User: The target is a bacterial carrier domain-containing protein, possibly just one domain of it: MRKLTIEHLNQIIHECMGEPNIVTEDGLDNTFPELGCDSLAILQVEARLTQDFGVPIQELMFQKMTPRLALAYVNDNAANNDYIHMGV

The starting binder is an 80-residue miniprotein: SPAAREAASLAARLTAAVGDVEDQIADDERRLREDGSLSEGDAEAVRRRIERDKQRIVDAIAYNTQRMINIIEKGIRDSQ

This is the structural model for those sequences.
């Protein structure tokens, strides 16, 4: 069972946007849009996190997500993942 | 069906996100045509951004089309 790290998140963003090191320790509480991610990058980060960690990503919240919340959400839900895409 | 609804929601988000990037590309292309104050270096940076954004769209469509297929296939398996 792997954990999402700041380095892993930055690798995903770099692959999706071409910008390295977007997420820093000082920026953990900024939303992804505030860090410079556009809506396509955010969609791709959601897609990659779902694929790499098997967690349910709810479509509605990633525009307001921060790296701190994403790290917590992914790492807390990787083992107990029964609500992937329940259609509600 | 829940799978069809999920795939349709993803398709709608992808379409909107691609549209946003297409609008950014159009703005950058307009700037290259109309902004006589751009330095050669700035113009080249804008051109590279346009090409990167075009490639981002292509990659995202391919990736998310496969996600939609996977969603539908799982829905079919779960209904058996």
């Amino acid at each position: 069972m792997r954990k999402l790290t700041i380095e892993h998140l930055n690798q995903i963003i770099h692959e999706c946007m071409g910008e390295p090191n977007i997420v820093t320790e000082d920026g953990l509480d900024n939303t992804f849009p505030e860090l410079g991610c556009d809506s396509l990058a955010i969609l791709q980060v959601e897609a990659r996190l779902t694929q790499d960690f098997g967690v349910p990503i709810q479509e509605l919240m990633f525009q307001k997500m921060t790296p701190r919340l994403a790290l917590a959400y992914v790492n807390d839900n990787a083992a107990n993942n029964d609500y992937i895409h329940m259609g509600v | 069906s829940p799978a069809a609804r999920e795939a349709a929601s993803l398709a709608a988000r992808l379409t909107a996100a691609v549209g946003d990037v297409e609008d950014q590309i159009a703005d950058d292309e307009r700037r290259l045509r109309e902004d006589g104050s751009l330095s050669e270096g700035d113009a080249e940076a804008v051109r590279r951004r346009i090409e990167r954004d075009k490639q981002r769209i292509v990659d995202a469509i391919a990736y998310n089309t496969q996600r939609m297929i996977n969603i539908i296939e799982k829905g079919i398996r779960d209904s058996q």

Where do they meet?

Advisor: The binder lays two helices against a mostly helical site. Helix 1 meets target S39, L40, L43 and E46, while helix 2 runs from target C16 and D38 across L40 to Q44, A47 and Q51. All structures and binding effects here are model predictions, so experiments might show something different.

User: What does R67V do to the binder?

Advisor: It is predicted to boost binding, and this variant becomes the incumbent, the best design so far. On helix 2, arginine lies against target A47, whereas valine meets Q51. Binder Y63 also trades its hydrogen bond to Q51 for packing. A compact nonpolar group may suit this surface better than a long charged one.

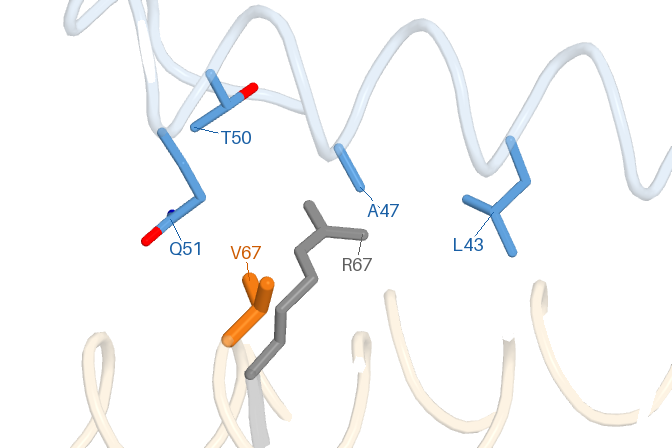
R67V near target A47 and Q51, with the old side chain gray, the new one orange and target residues blue. Throughout, dashed lines are the polar contacts of just the one model drawn; a bond that most other predictions lack is treated as absent in the text.

User: And I57Y?

Advisor: Predicted binding diminishes, so isoleucine stays. Both residues only graze target L40 from helix 2, which leaves the loss unexplained.

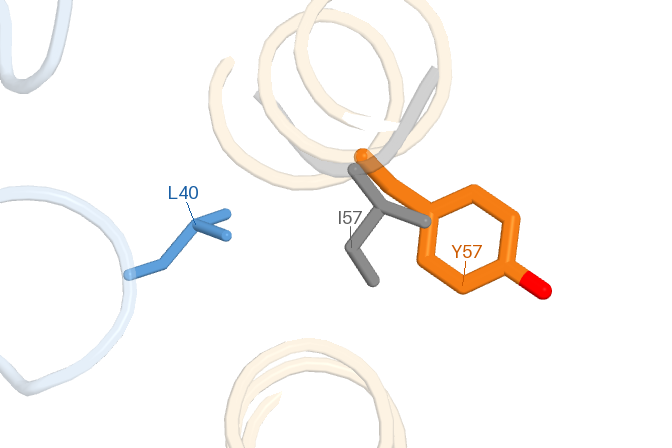
I57Y beside target L40.

User: What about R56A?

Advisor: This change is predicted to diminish binding and is dropped. From helix 2, arginine hydrogen-bonds to the target's C16 backbone, forms a salt bridge with D38 and touches L40. Alanine merely rests against C16, and binder N64 loses its hydrogen bond to target Q44. Reach and charge probably matter here.

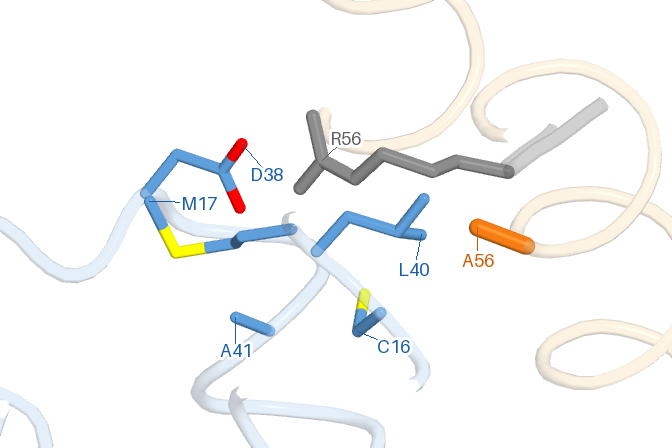
R56A with target C16, D38 and L40.

User: How does S37D fare?

Advisor: Predicted binding is essentially unchanged, so the incumbent stands. Neither residue at this loop position makes lasting contact with the target.

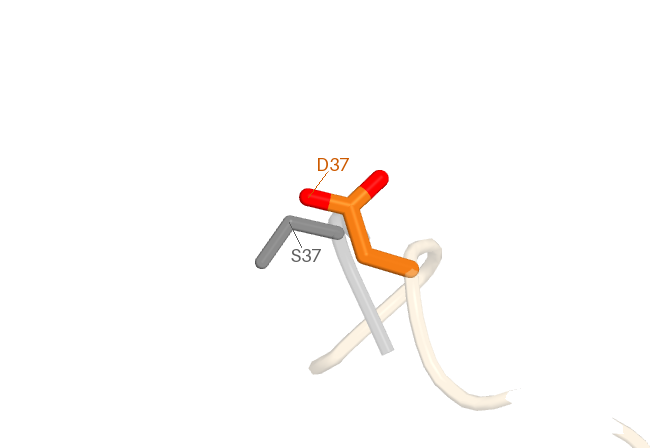
S37D, with no target residue close enough to draw.

User: And A17G/R52E/Y63N?

Advisor: Together they are predicted to diminish binding sharply and are discarded. On helix 1, glycine nearly gives up alanine's contact with target S39 and L40. On helix 2, E52 loses the salt bridge to target E19, and N63 only skims Q44, where tyrosine covers A47, R48 and Q51. Lost packing is a plausible cause, but no single change can be blamed.

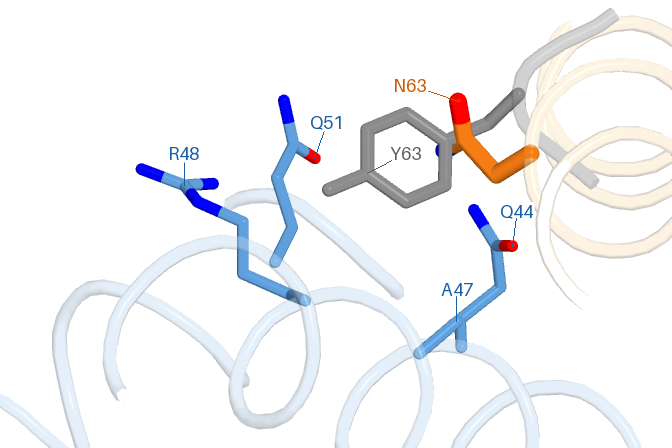
Y63N with target Q44, A47, R48 and Q51.

User: What happens with R56V?

Advisor: Binding is predicted to diminish greatly, so arginine remains. Valine touches target C16 and L40 but offers neither the backbone hydrogen bond nor the D38 salt bridge. Nonpolar contact seems a poor substitute, though the contacts don't explain why the loss is so large.

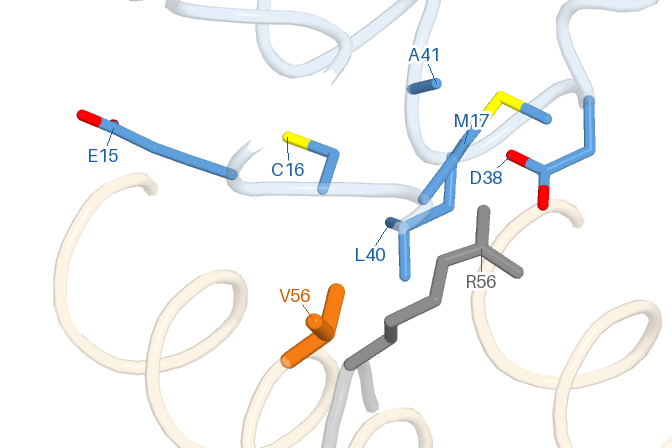
R56V with target C16, D38 and L40.

User: What about L14T/V21A/R56K?

Advisor: Predicted binding holds about level, and the incumbent stays. The smaller T14 and A21 on helix 1 loosen contact with target L43 and L40. Lysine gives up arginine's partners, including D38, but touches target M17 and hydrogen-bonds to its backbone. A long, positive donor may be enough at 56, although the changes could offset one another.

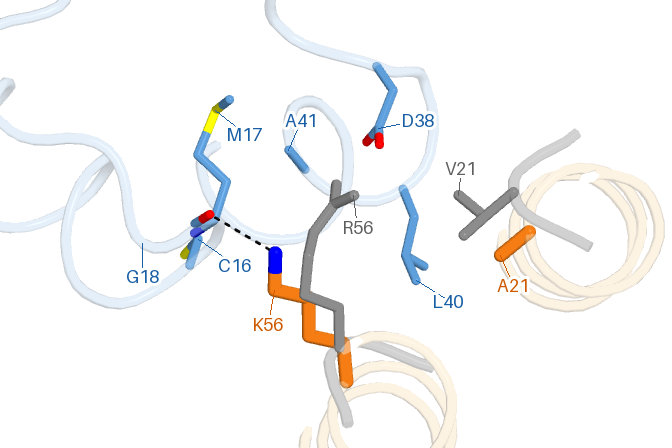
R56K and V21A with target M17, D38 and L40.

User: And R52E alone?

Advisor: It is predicted to leave binding much the same and is not kept. The salt bridge to target E19 disappears, so it seems dispensable. That points toward A17G, Y63N or the combination as the source of the earlier loss.

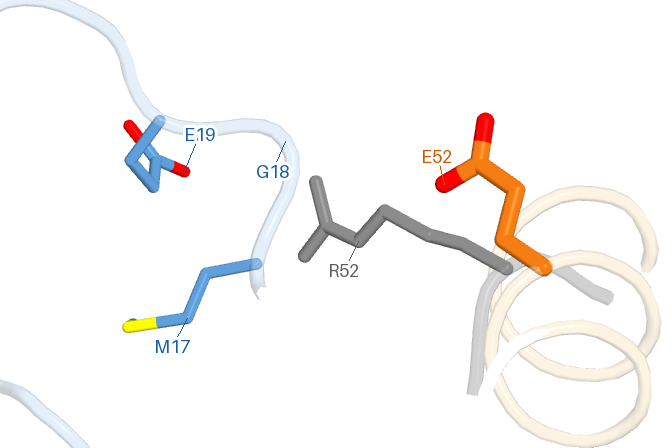
R52E near target M17, G18 and E19.

User: What does R13K do?

Advisor: The swap is predicted to boost binding and joins V67 in the incumbent. On helix 1, lysine keeps arginine's contact with target L43 and its salt bridge to E46. It also lies against target I57 and hydrogen-bonds to the I57 and L60 backbones, while binder E6 and S9 engage the target's P56 to Q58 stretch. Lysine's smaller tip may fit among the backbone carbonyls better than arginine's broad, flat one.

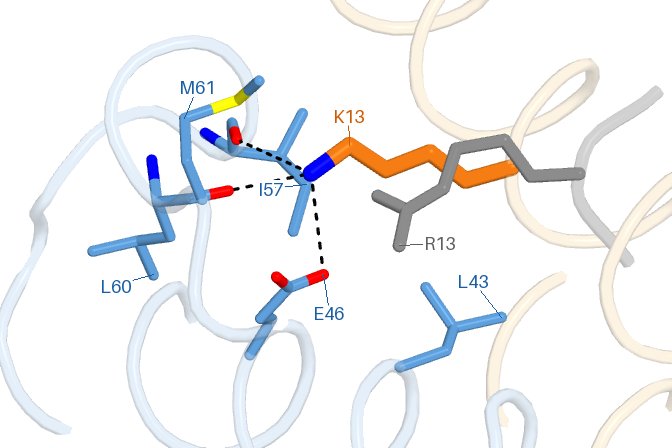
R13K with target L43, E46, I57 and L60.

User: And A17S?

Advisor: Little shifts in predicted binding, so alanine stays. Serine still meets target S39 and L40 and adds a hydrogen bond to the S39 backbone, but loses L43. The gain and loss may cancel.

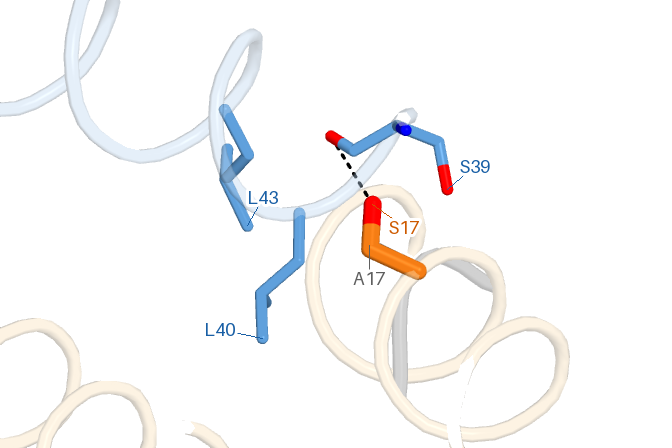
A17S with target S39, L40 and L43.

User: How about P2F/A16S/A60S?

Advisor: This variant is predicted to boost binding, and all three changes enter the incumbent. At the start of helix 1, phenylalanine reaches target P56, which the binder's proline does not, and aromatic rings often stack well on proline. Position 16 stays clear of the target, while S60 on helix 2 eases away from L40. Binder E6 gains hydrogen bonds to target Q58, though those from K13 to target I57 and N64 to target Q44 go. A firmer hold around P56 to Q58 may explain the gain, but no change is isolated.

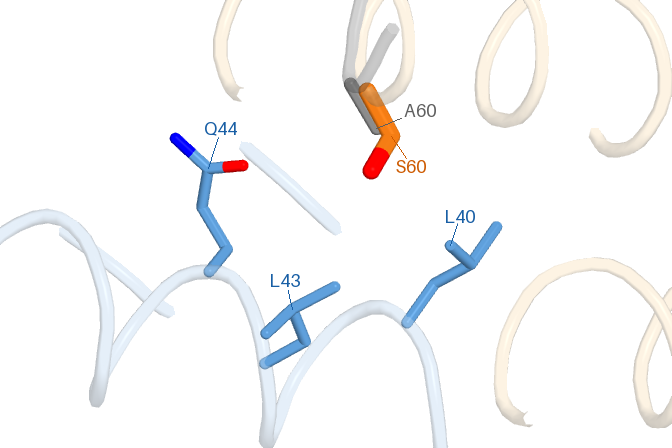
A60S with target L40, L43 and Q44.

User: What about K13R on this incumbent?

Advisor: The reversal is predicted to diminish binding, so lysine stays. Arginine keeps target L43 and E46 but misses I57 and the L60 backbone, and binder E6 loses its hydrogen bonds to target Q58. Charge alone appears insufficient here.

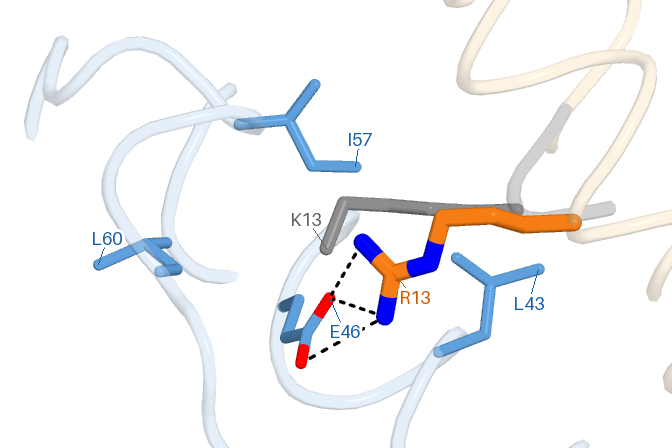
K13R with target L43, E46, I57 and L60.

User: And R5K/L10F/R77A?

Advisor: Predicted binding diminishes steeply, and the variant is set aside. Position 5 brushes target Q58 either way, and A77 loses a faint contact with G87. On helix 1, F10 extends leucine's contact with target I57 to A47 and T50, while binder E6 stops packing against Q58. The ring may crowd the interface, but its effect can't be separated from the others.

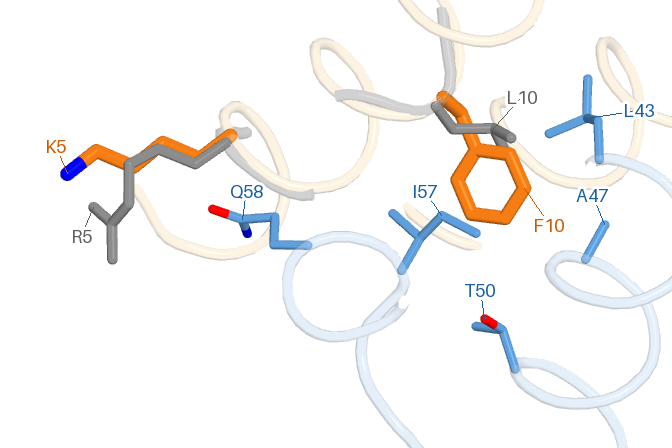
L10F and R5K with target A47, T50, I57 and Q58.

User: What does K13T do?

Advisor: It is predicted to diminish binding, so the incumbent holds. Threonine retains only target L43 and seems too short for E46 or the L60 backbone. As with arginine, binder E6 loses its hydrogen bonds to target Q58.

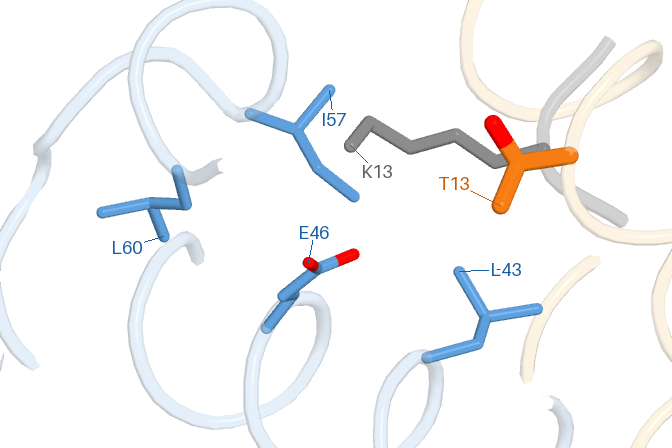
K13T with target L43, E46, I57 and L60.

User: And D20E?

Advisor: The prediction is for similar binding, so aspartate stays. The longer glutamate still hydrogen-bonds from helix 1 to target S39, though it no longer nestles against it.

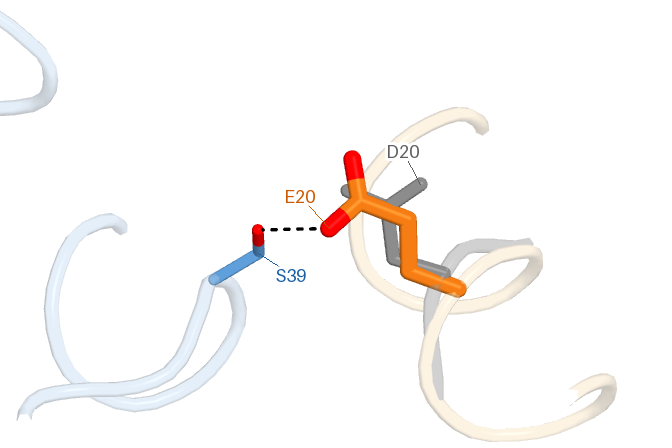
D20E beside target S39.

User: What about D20N?

Advisor: Predicted binding hardly moves, and the change is not adopted. Neutral asparagine also hydrogen-bonds to target S39, suggesting that the charge is optional.

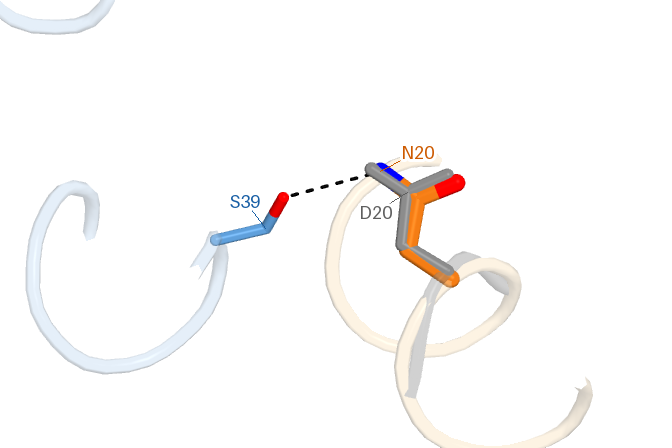
D20N beside target S39.

User: How does E6N/S9T/L10G fare?

Advisor: These helix 1 changes are predicted to diminish binding and are left out. Asparagine keeps target P56 and the backbone hydrogen bonds to I57 and Q58, but loses glutamate's side-chain contacts with both. T9 meets target Q58 as serine does, while G10 all but loses I57. Thinner packing or glycine's tendency to weaken helices could be responsible.

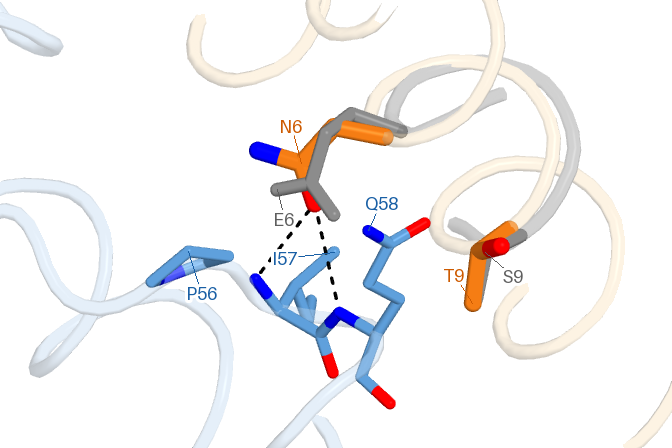
E6N and S9T with target P56, I57 and Q58.

User: And R5T/E6V/K13Y?

Advisor: The set is predicted to diminish binding substantially and is not kept. T5 loses a light touch on target Q58, V6 retains Q58 but none of glutamate's hydrogen bonds, and Y13 keeps only L43. Binder F2 also leaves target P56. Losing polar anchors at both 6 and 13 is a likely cause, though their shares are unknown.

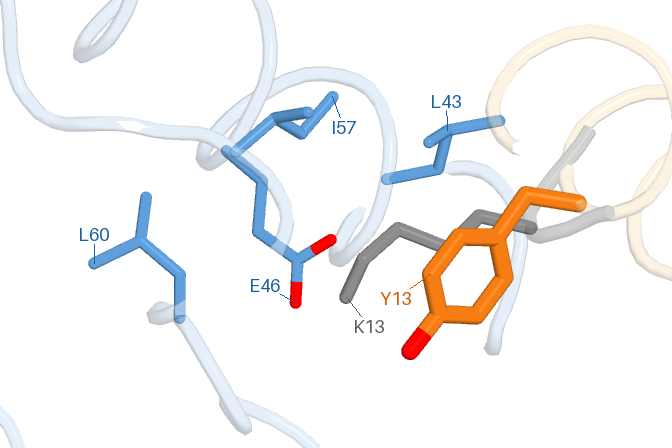
K13Y with target L43, E46, I57 and L60.

User: Which design comes out best?

Advisor: The incumbent carrying P2F/R13K/A16S/A60S/R67V is predicted to boost binding greatly over the start, with a confidently modelled interface: SFAAREAASLAAKLTSAVGDVEDQIADDERRLREDGSLSEGDAEAVRRRIERDKQRIVDSIAYNTQVMINIIEKGIRDSQ

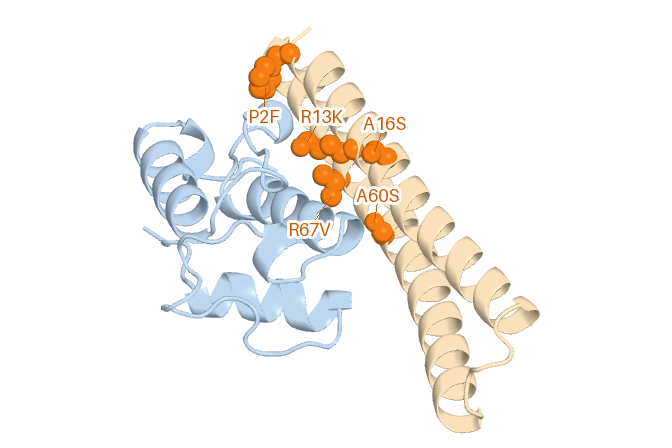
The final complex, with the target pale blue, the binder pale orange and side chains that differ from the start as orange spheres.

User: So what does this target want from a binder?

Advisor: On helix 1, the predictions favor lysine at 13, pairing with target E46 and reaching the L60 backbone. The best design surrounds target P56 to Q58 with an aromatic F2, a hydrogen-bonding E6 and a medium-sized nonpolar L10, though support for these comes only from combined changes. Near target S39, alanine or serine serves at 17, and aspartate, glutamate or asparagine at 20.

On helix 2, they favor a long positive side chain at 56 near target C16 and D38, and compact valine at 67 against Q51. Y63 covers target Q44, A47 and R48 and is probably worth keeping, whereas 52 tolerates a charge reversal.

The predictions argue against arginine or threonine at 13, short nonpolar residues at 56 and tyrosine at 57. Less certainly, they also disfavor glycine at 10 or 17, phenylalanine at 10, and replacing E6 and K13 together with uncharged side chains.